# Reading a nanobody's interface with a bacterial UPF0033 protein

The target is a bacterial UPF0033 domain-containing protein, possibly just one domain of it. Its binding site combines a helical face, where greasy side chains sit among charged and polar ones, with a neighboring strand and loop rich in charge.

Target sequence: MKVDRELDLRGEVCPFTFVKSKLIIEQMNIGEVLKVILDYYPSVENVPKSMKEEYQEVLAVKQIGENLWEVYIRKAR

The binder is a 122-residue nanobody.

Starting sequence: QVQLVESGGGLVQAGGSLRLSCAASGRIDPDIVMGWFRQAPGKERDIVAAILLGGSSTYYADSVKGRFTISRDNAKNTVYLQMNSLKPEDTAVYYCNADPPDRKSRRGPLSWGQGTQVTVSS

Modelled complex:
Amino acid sequence: MKVDRELDLRGEVCPFTFVKSKLIIEQMNIGEVLKVILDYYPSVENVPKSMKEEYQEVLAVKQIGENLWEVYIRKAR
Amino acid sequence: QVQLVESGGGLVQAGGSLRLSCAASGRIDPDIVMGWFRQAPGKERDIVAAILLGGSSTYYADSVKGRFTISRDNAKNTVYLQMNSLKPEDTAVYYCNADPPDRKSRRGPLSWGQGTQVTVSS
């Protein structure tokens, strides 16, 4: 999967994980993909949910290790 | 490394205004998000507003939308919080926060200012 921007949010908690993801994706071009790295489980639920509410496309939520996740979001609007 | 210096707190009557400042020094990454959080006695620290230094994107908590405005001065690496129409429930210690430029050393508590007290009398 092509990734245009990577945002490492390990060590961050809600709601800052969502806020930073939102601020970064808003400056990206439509069609570009943001990969967000998370190690805080509540953000793994909140970030995808909140991005859908912002009318972005959540492509995948992948667990890649113990307490380590990647969320892939395409800028749709 | 980023150092944060915050100022502008004080005592104000309800309906009044205050302007908070948070100056960041050191090396600035365009991905740096700076923001304001507040903590009232007996409550958890909540986000108030945030801004992306390398862009124009902003975020506001619902409780402050339309009353508070976050802005930046890129030449001074300074972020401001203009607080208008203040209410007693806005009484809190306000904290500035910034992401460190080194991704692997990003830790929330280490990127906080010392806080500035805002007290809104009824």
């Amino acid at each position: 999967m092509k990734v245009d921007r990577e945002l490492d949010l390990r060590g961050e908690v809600c709601p800052f994980t969502f806020v930073k993801s939102k601020l970064i994706i808003e400056q990206m071009n439509i069609g570009e993909v943001l990969k967000v790295i998370l190690d805080y489980y509540p953000s793994v639920e909140n970030v995808p949910k909140s991005m859908k509410e912002e009318y972005q496309e959540v492509l995948a939520v992948k667990q890649i290790g113990e307490n380590l996740w990647e969320v892939y979001i395409r800028k749709a609007r | 490394q980023v150092q944060l210096v915050e100022s502008g707190g004080g005592l104000v009557q309800a309906g009044g205004s205050l302007r908070l400042s948070c100056a960041a020094s050191g090396r600035i990454d365009p991905d740096i998000v700076m923001g304001w959080f507040r903590q009232a006695p007996g409550k958890e620290r909540d986000i108030v507003a945030a801004i992306l230094l390398g862009g124009s994107s902003t975020y506001y908590a619902d409780s402050v939308k339309g009353r508070f405005t976050i802005s930046r001065d890129n030449a001074k690496n300074t972020v401001y919080l203009q607080m208008n129409s203040l209410k007693p429930e806005d009484t809190a210690v306000y904290y500035c926060n910034a992401d460190p430029p080194d991704r692997k050393s990003r830790r929330g508590p280490l990127s906080w200012g010392q806080g500035t007290q805002v007290t809104v009398s009824s």

Numbering runs sequentially along each chain, not by an antibody scheme. Each round changes the best design so far, called the parent. All structures and binding outcomes here are computer predictions, not measurements.

## Around the rim of the site

Round 1 makes S57Y in CDR2. The binder's Ser57 rests against the target's Leu23 and hydrogen-bonds to its backbone and to Glu26. In predicted binding, the advantage goes to the parent. The variant cannot be placed reliably on the target, which suggests that a tyrosine ring is too bulky this close to the helix.

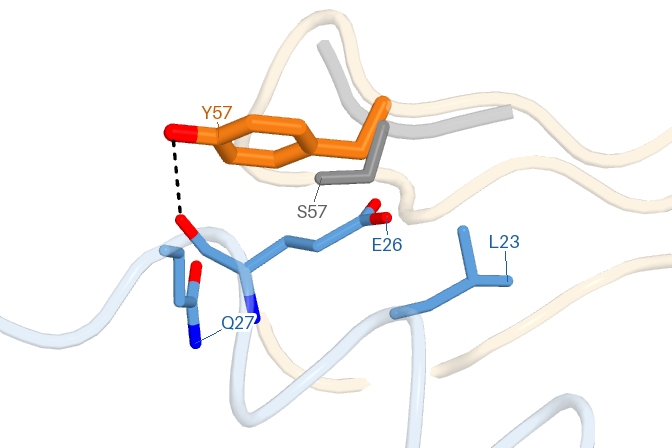
S57Y near the target's Leu23, Glu26 and Gln27, with the old side chain gray, the new one orange and target residues blue. Only one of the repeated predictions is pictured each time, with dashes for its possible hydrogen bonds; the discussion ignores those that don't recur across predictions.

Round 2 tests N97S in CDR3, where Asn97 only grazes the target's Phe16. This binder is predicted to bind about as strongly as the parent, which stays. Ser97 has no lasting contact, while the framework's Ile47 picks up Phe16. The asparagine seems to contribute little.

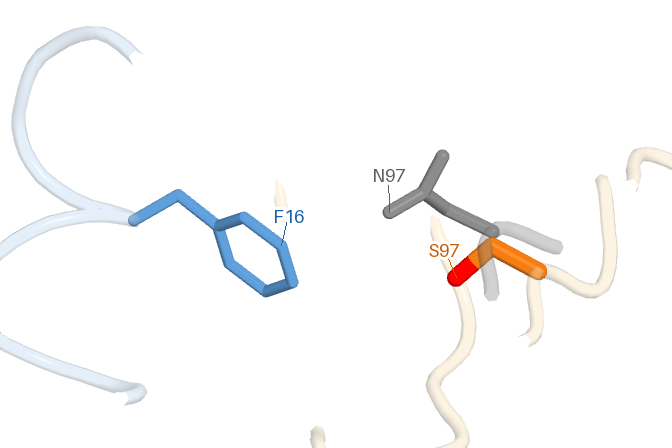
N97S beside the target's Phe16.

Round 3 pairs D31Y in CDR1 with Y59M in CDR2. Asp31 forms a salt bridge with the target's Arg5, and Tyr59 lies against its Val19 and Lys22. After these substitutions, the binder is expected to bind more loosely. No dependable binding arrangement emerges. Losing the ring at 59 or adding one at 31 could be responsible, and this round cannot separate them.

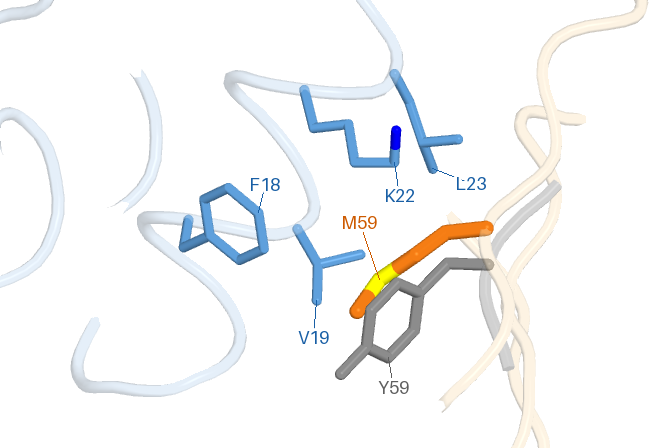
Y59M with the target's Phe18, Val19, Lys22 and Leu23.

Round 4 brings R107K to CDR3, where Arg107 just brushes the target's Arg10. Against the parent, predicted binding is a tie, and the substitution is left behind. Lys107 keeps the charge but holds no contact, as might be expected at a peripheral position.

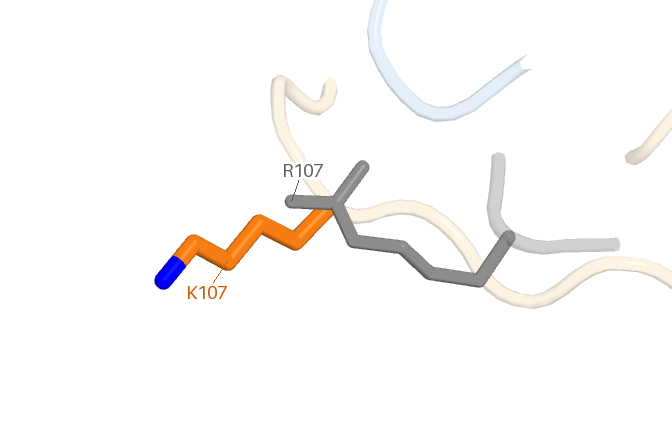
R107K, with the old binder overlaid on the new pose and no target residue close enough to draw.

Round 5 tries D31I, replacing the aspartate that pairs with the target's Arg5. The variant is modelled to bind about as well as the parent and is not kept. Ile31 makes no regular contact. Elsewhere, the binder's Ile47 meets Phe16, and its Arg103 and Arg106 engage the target's Arg10. Either these compensate, or the salt bridge is worth little, as is common for ion pairs exposed to water.

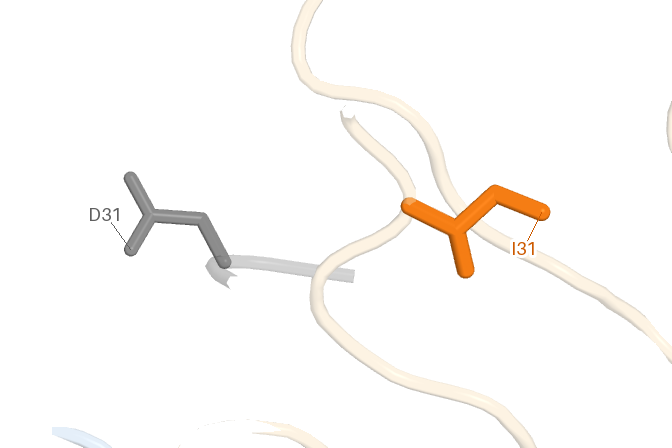
D31I, with the old binder superimposed on the new pose and no target residue in range.

## CDR2 and the target's helix

Round 6 makes A50Y. The binder's small Ala50 scarcely reaches the target's Val19 and Leu23. After A50Y, predicted binding is much as before, so the parent stands. Tyr50 does press against both residues, but the nanobody shifts on the target. The added hydrophobic contact may be offset by that adjustment.

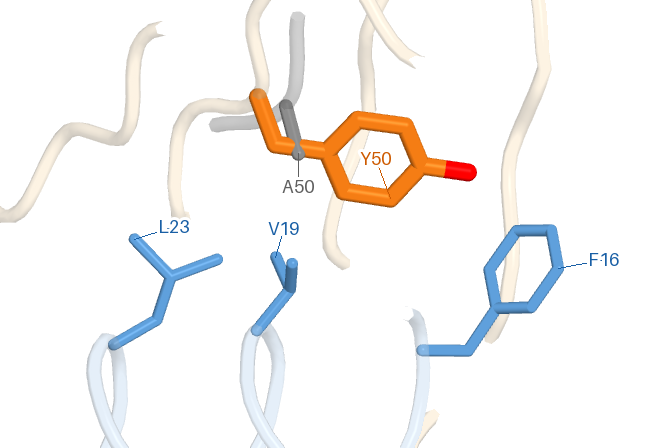
A50Y with the target's Phe16, Val19 and Leu23.

Round 7 introduces G54F, at a CDR2 glycine that only skims the target's Gln27. Here the predicted advantage goes to the variant, which becomes the parent.

Phe54 itself has no persistent contact with the target. Instead the nanobody repositions, and CDR3 gains two hydrogen bonds: from the backbone of Pro100 to the target's Lys20, and between the backbones of Arg103 and the target's Asp8. The benefit looks indirect. Replacing a flexible glycine may change how CDR2 sits, though the contacts do not show how.

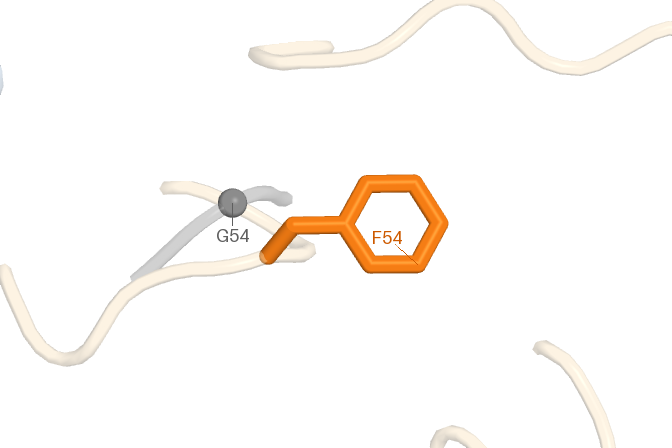
G54F, with no target residue near enough to show.

## CDR1 and CDR3 along the strand

Round 8 combines D31N with D102R. Asp31 still pairs with the target's Arg5, while Asp102 in CDR3 lightly touches its Glu6, Leu7 and Asp8. This binder is predicted to bind more weakly than the parent. Asn31 only grazes Arg5, Arg102 brushes Arg10 and Glu12, and the backbone bond between the binder's Arg103 and the target's Asp8 disappears. Either substitution could contribute.

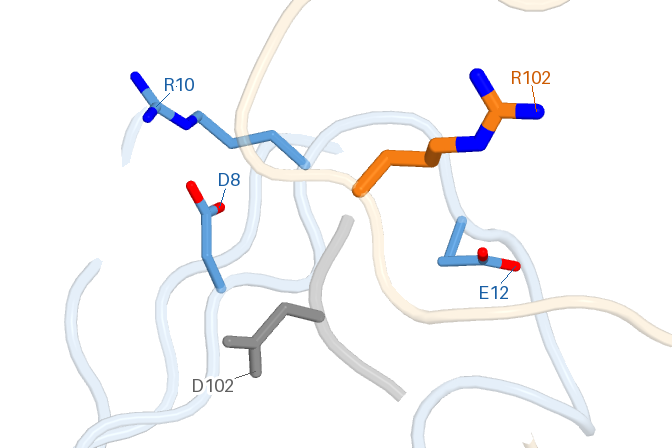
D102R near the target's Asp8, Arg10 and Glu12, with the old binder overlaid on the new pose.

Round 9 takes D31N alone, removing the charge that faces the target's Arg5. With this substitution, the binder is expected to bind as before, and the parent is retained. Asn31 keeps only a faint contact with Arg5, so the salt bridge again appears dispensable. That points to D102R, alone or in combination, as the trouble in round 8, perhaps because it disturbs the backbone pairing next door.

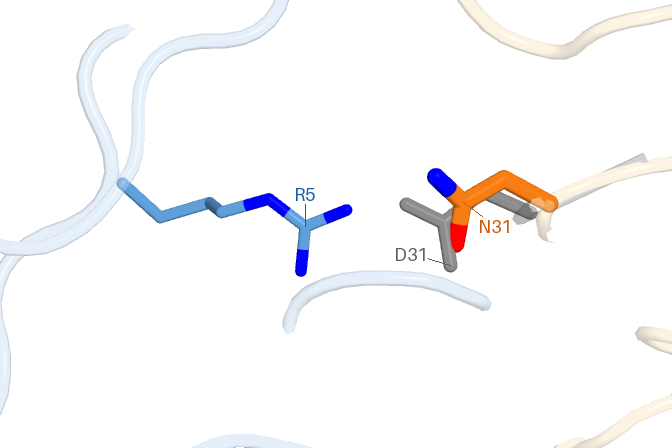
D31N facing the target's Arg5.

## CDR2 beside the target's Leu23

Round 10 makes S57W and Y59F together. In this parent, Ser57 sits against the target's Leu23 and hydrogen-bonds to its backbone and to Gln27, while Tyr59 covers Val19 and Lys22. Predicted binding favors the parent by a wide margin. The variant finds no reliable placement. Tryptophan is a far bigger change than the loss of tyrosine's hydroxyl, making it the likelier cause, but the two are not separated.

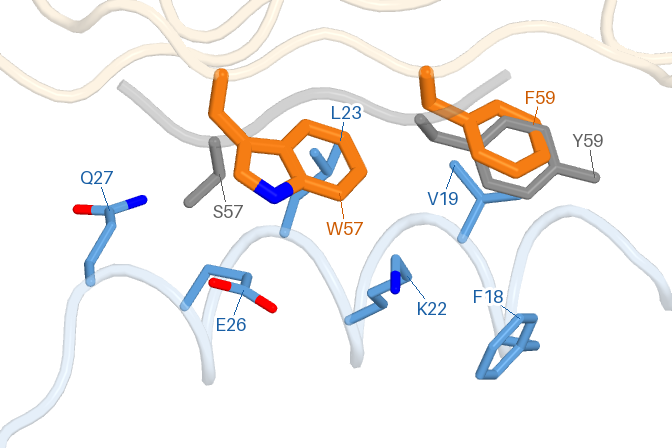
S57W and Y59F along the target's Phe18, Val19, Lys22, Leu23, Glu26 and Gln27.

Round 11 tests S57I alone, at the serine that bonds to the target's Leu23 backbone and Gln27. This binder is predicted to bind far more weakly than the parent. Again there is no trustworthy model of the complex. Isoleucine might seem a natural partner for a leucine, but its branched side chain probably crowds the helix, and it offers no hydrogen bond.

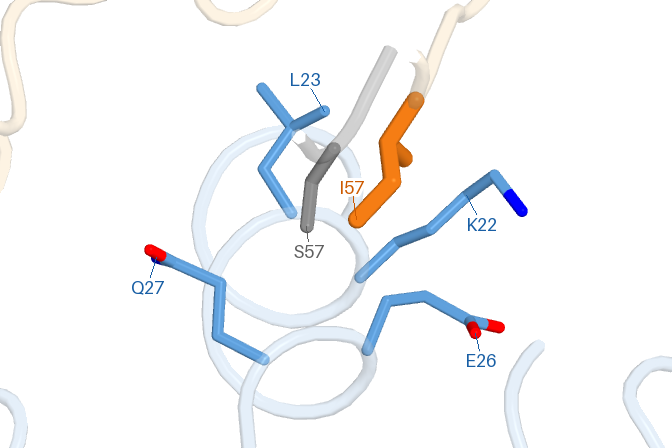
S57I beside the target's Lys22, Leu23, Glu26 and Gln27.

Round 12 tries S57N, swapping that same hydrogen-bonding serine for a polar amide. After S57N, the binder is expected to bind more loosely. Asn57 contacts the target's Leu23 and Glu26 and hydrogen-bonds to Glu26, but the bonds to the Leu23 backbone and Gln27 are gone. Polarity alone seems insufficient. Every replacement tried here is larger than serine, suggesting that a short reach to the helix backbone is what matters.

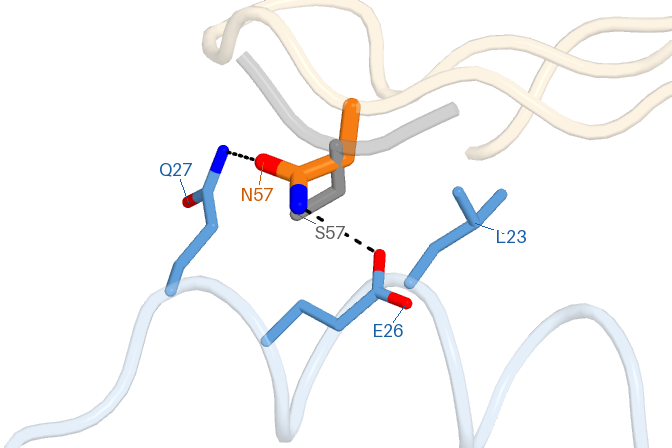
S57N with the target's Leu23, Glu26 and Gln27.

## Where strand and helix meet

Round 13 makes P101I in CDR3, where Pro101 leans on the target's Ile24. In predicted binding, the variant has the advantage and becomes the parent.

Ile101 reaches the target's Leu7 and Lys20 as well as Ile24. Elsewhere, the binder's Tyr59 gains Phe18 and its Leu52 lets go of Ile24. Isoleucine probably fills a hydrophobic patch between strand and helix that proline only partly covers. Lysine can belong to such a patch because its charge sits at the end of a greasy stem.

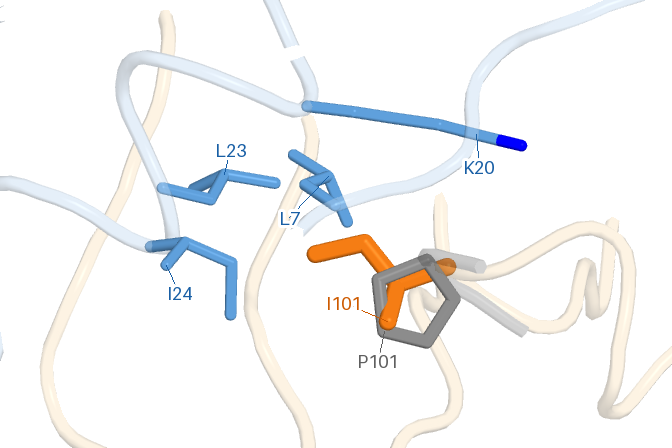
P101I among the target's Leu7, Lys20, Leu23 and Ile24.

Round 14 tests L52M in CDR2, where Leu52 now rests on the target's Gln27. The variant is modelled to bind about as strongly as the parent and is set aside. Met52 contacts Leu23 instead. The backbone hydrogen bond to Gln27 passes from the binder's Ser56 to its Phe54, and Tyr59 loses the target's Phe18. This looks like an even trade between similar hydrophobic residues.

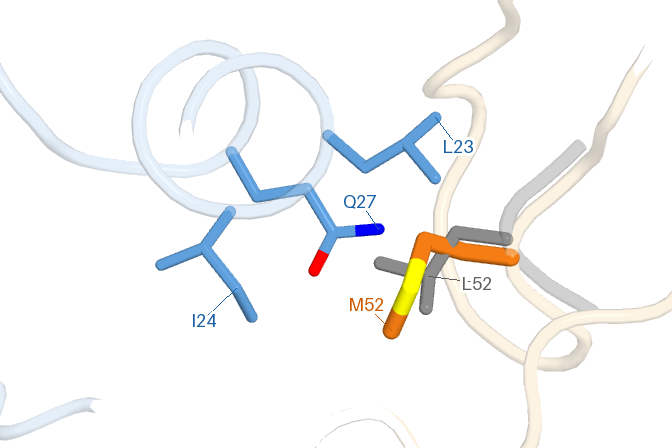
L52M near the target's Leu23, Ile24 and Gln27.

Round 15 makes I101S, replacing the side chain that spans the target's Leu7, Lys20 and Ile24. After I101S, predicted binding is looser, so isoleucine stays. Ser101 touches only Ile24, which the binder's Leu52 also regains. Serine and proline both miss Leu7 and Lys20, and both trail isoleucine, supporting the idea that hydrophobic reach counts here.

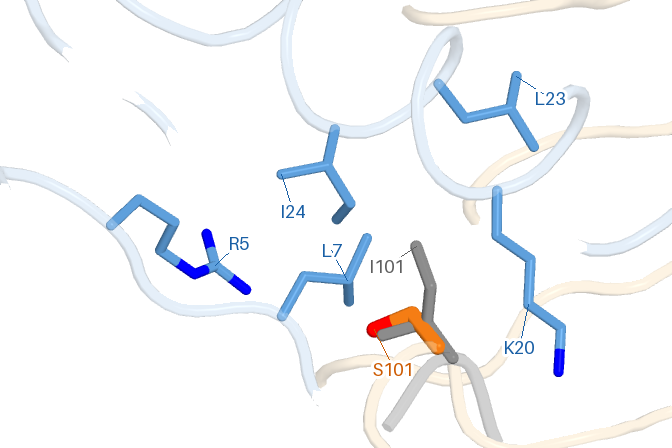
I101S with the target's Arg5, Leu7, Lys20, Leu23 and Ile24.

## The base of CDR2

Round 16 tries A50P, at the alanine in marginal contact with the target's Val19 and Leu23. The prediction for binding favors the parent. Pro50 grazes the same two residues, so the contacts do not explain the loss. Since the much larger tyrosine is tolerated, the likelier problem is proline's rigid backbone and missing amide hydrogen, which could distort the nanobody itself.

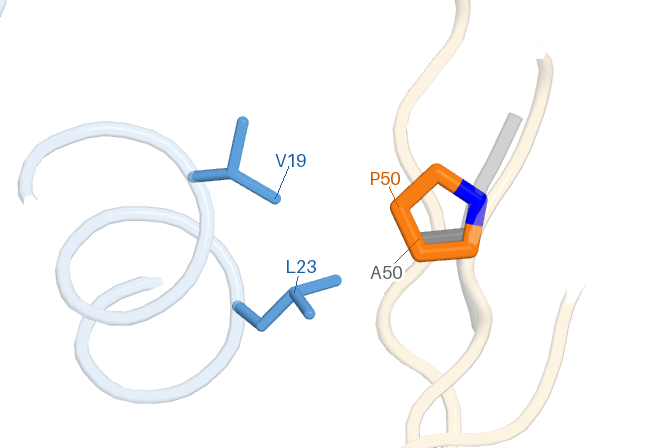
A50P opposite the target's Val19 and Leu23.

## CDR3 and the target's charged loop

Round 17 combines R103N and K104R. The binder's Arg103 pairs its backbone with the target's Asp8, lies against Asp8 and Arg10, and hydrogen-bonds to the Arg10 backbone, placing two positive charges close together. Lys104 only brushes Asp8. This binder is predicted to bind more strongly than the parent and takes its place.

Asn103 keeps both bonds to the target's backbone, contacts Leu9, and adds hydrogen bonds to Glu12 and Lys20. Arg104 settles against Asp8 and forms salt bridges with both Glu6 and Asp8, while Tyr59 loses the target's Phe18. The pair plausibly moves positive charge away from Arg10 and toward the acidic strand, but neither substitution can be credited alone.

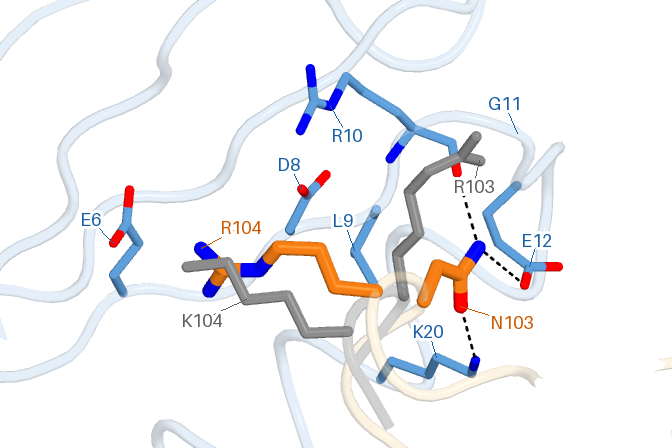
R103N and K104R with the target's Glu6, Asp8, Leu9, Arg10, Glu12 and Lys20.

Round 18 makes S105Y, at a CDR3 serine with no consistent target contact. After S105Y, the binder is expected to bind as before, and serine is kept. Tyr105 finds no partner either, so this position probably faces away from the interface.

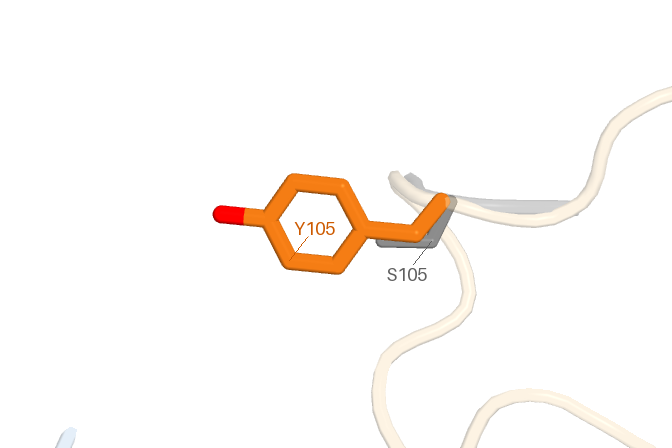
S105Y, with no target residue within drawing range.

## What this target wants from a binder

The best design carries G54F, P101I, R103N and K104R. It is predicted to bind far better than the starting nanobody, with a confidently modelled interface.

Final sequence: QVQLVESGGGLVQAGGSLRLSCAASGRIDPDIVMGWFRQAPGKERDIVAAILLFGSSTYYADSVKGRFTISRDNAKNTVYLQMNSLKPEDTAVYYCNADPIDNRSRRGPLSWGQGTQVTVSS

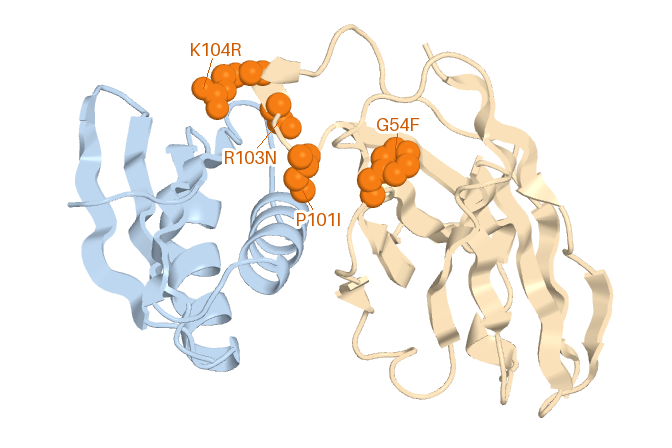
The whole final complex, with the target pale blue, the binder pale orange and side chains that differ from the start as orange spheres.

Along the helix, the predictions favor hydrophobic cover. The binder's Phe37 and Ile47 meet the target's Phe16, Ile47 and Tyr59 meet Val19, Val33 meets Leu23, and Ile101 lies across Lys20 and Ile24. Position 101 does best with a sizeable aliphatic side chain, and position 57 with a small serine that bonds to the Leu23 backbone. Phenylalanine is favored over glycine at 54, apparently indirectly.

Along the strand and loop, they favor backbone pairing and well-matched polar groups. The binder's Asp102 and Asn103 hydrogen-bond to the backbone of the target's Asp8, and the neutral Asn103 also links Arg10, Glu12 and Lys20. Salt bridges join the binder's Arg104 to Glu6 and Asp8, its Arg106 to Glu12, and its Asp99 to Lys20.

The predictions argue against larger residues at 57, proline at 50, serine at 101 and probably arginine at 102. The single substitutions tried at 31, 52, 97, 105 and 107 make little difference, so the positions that most deserve care are Ser57 and the CDR3 stretch from 101 to 104.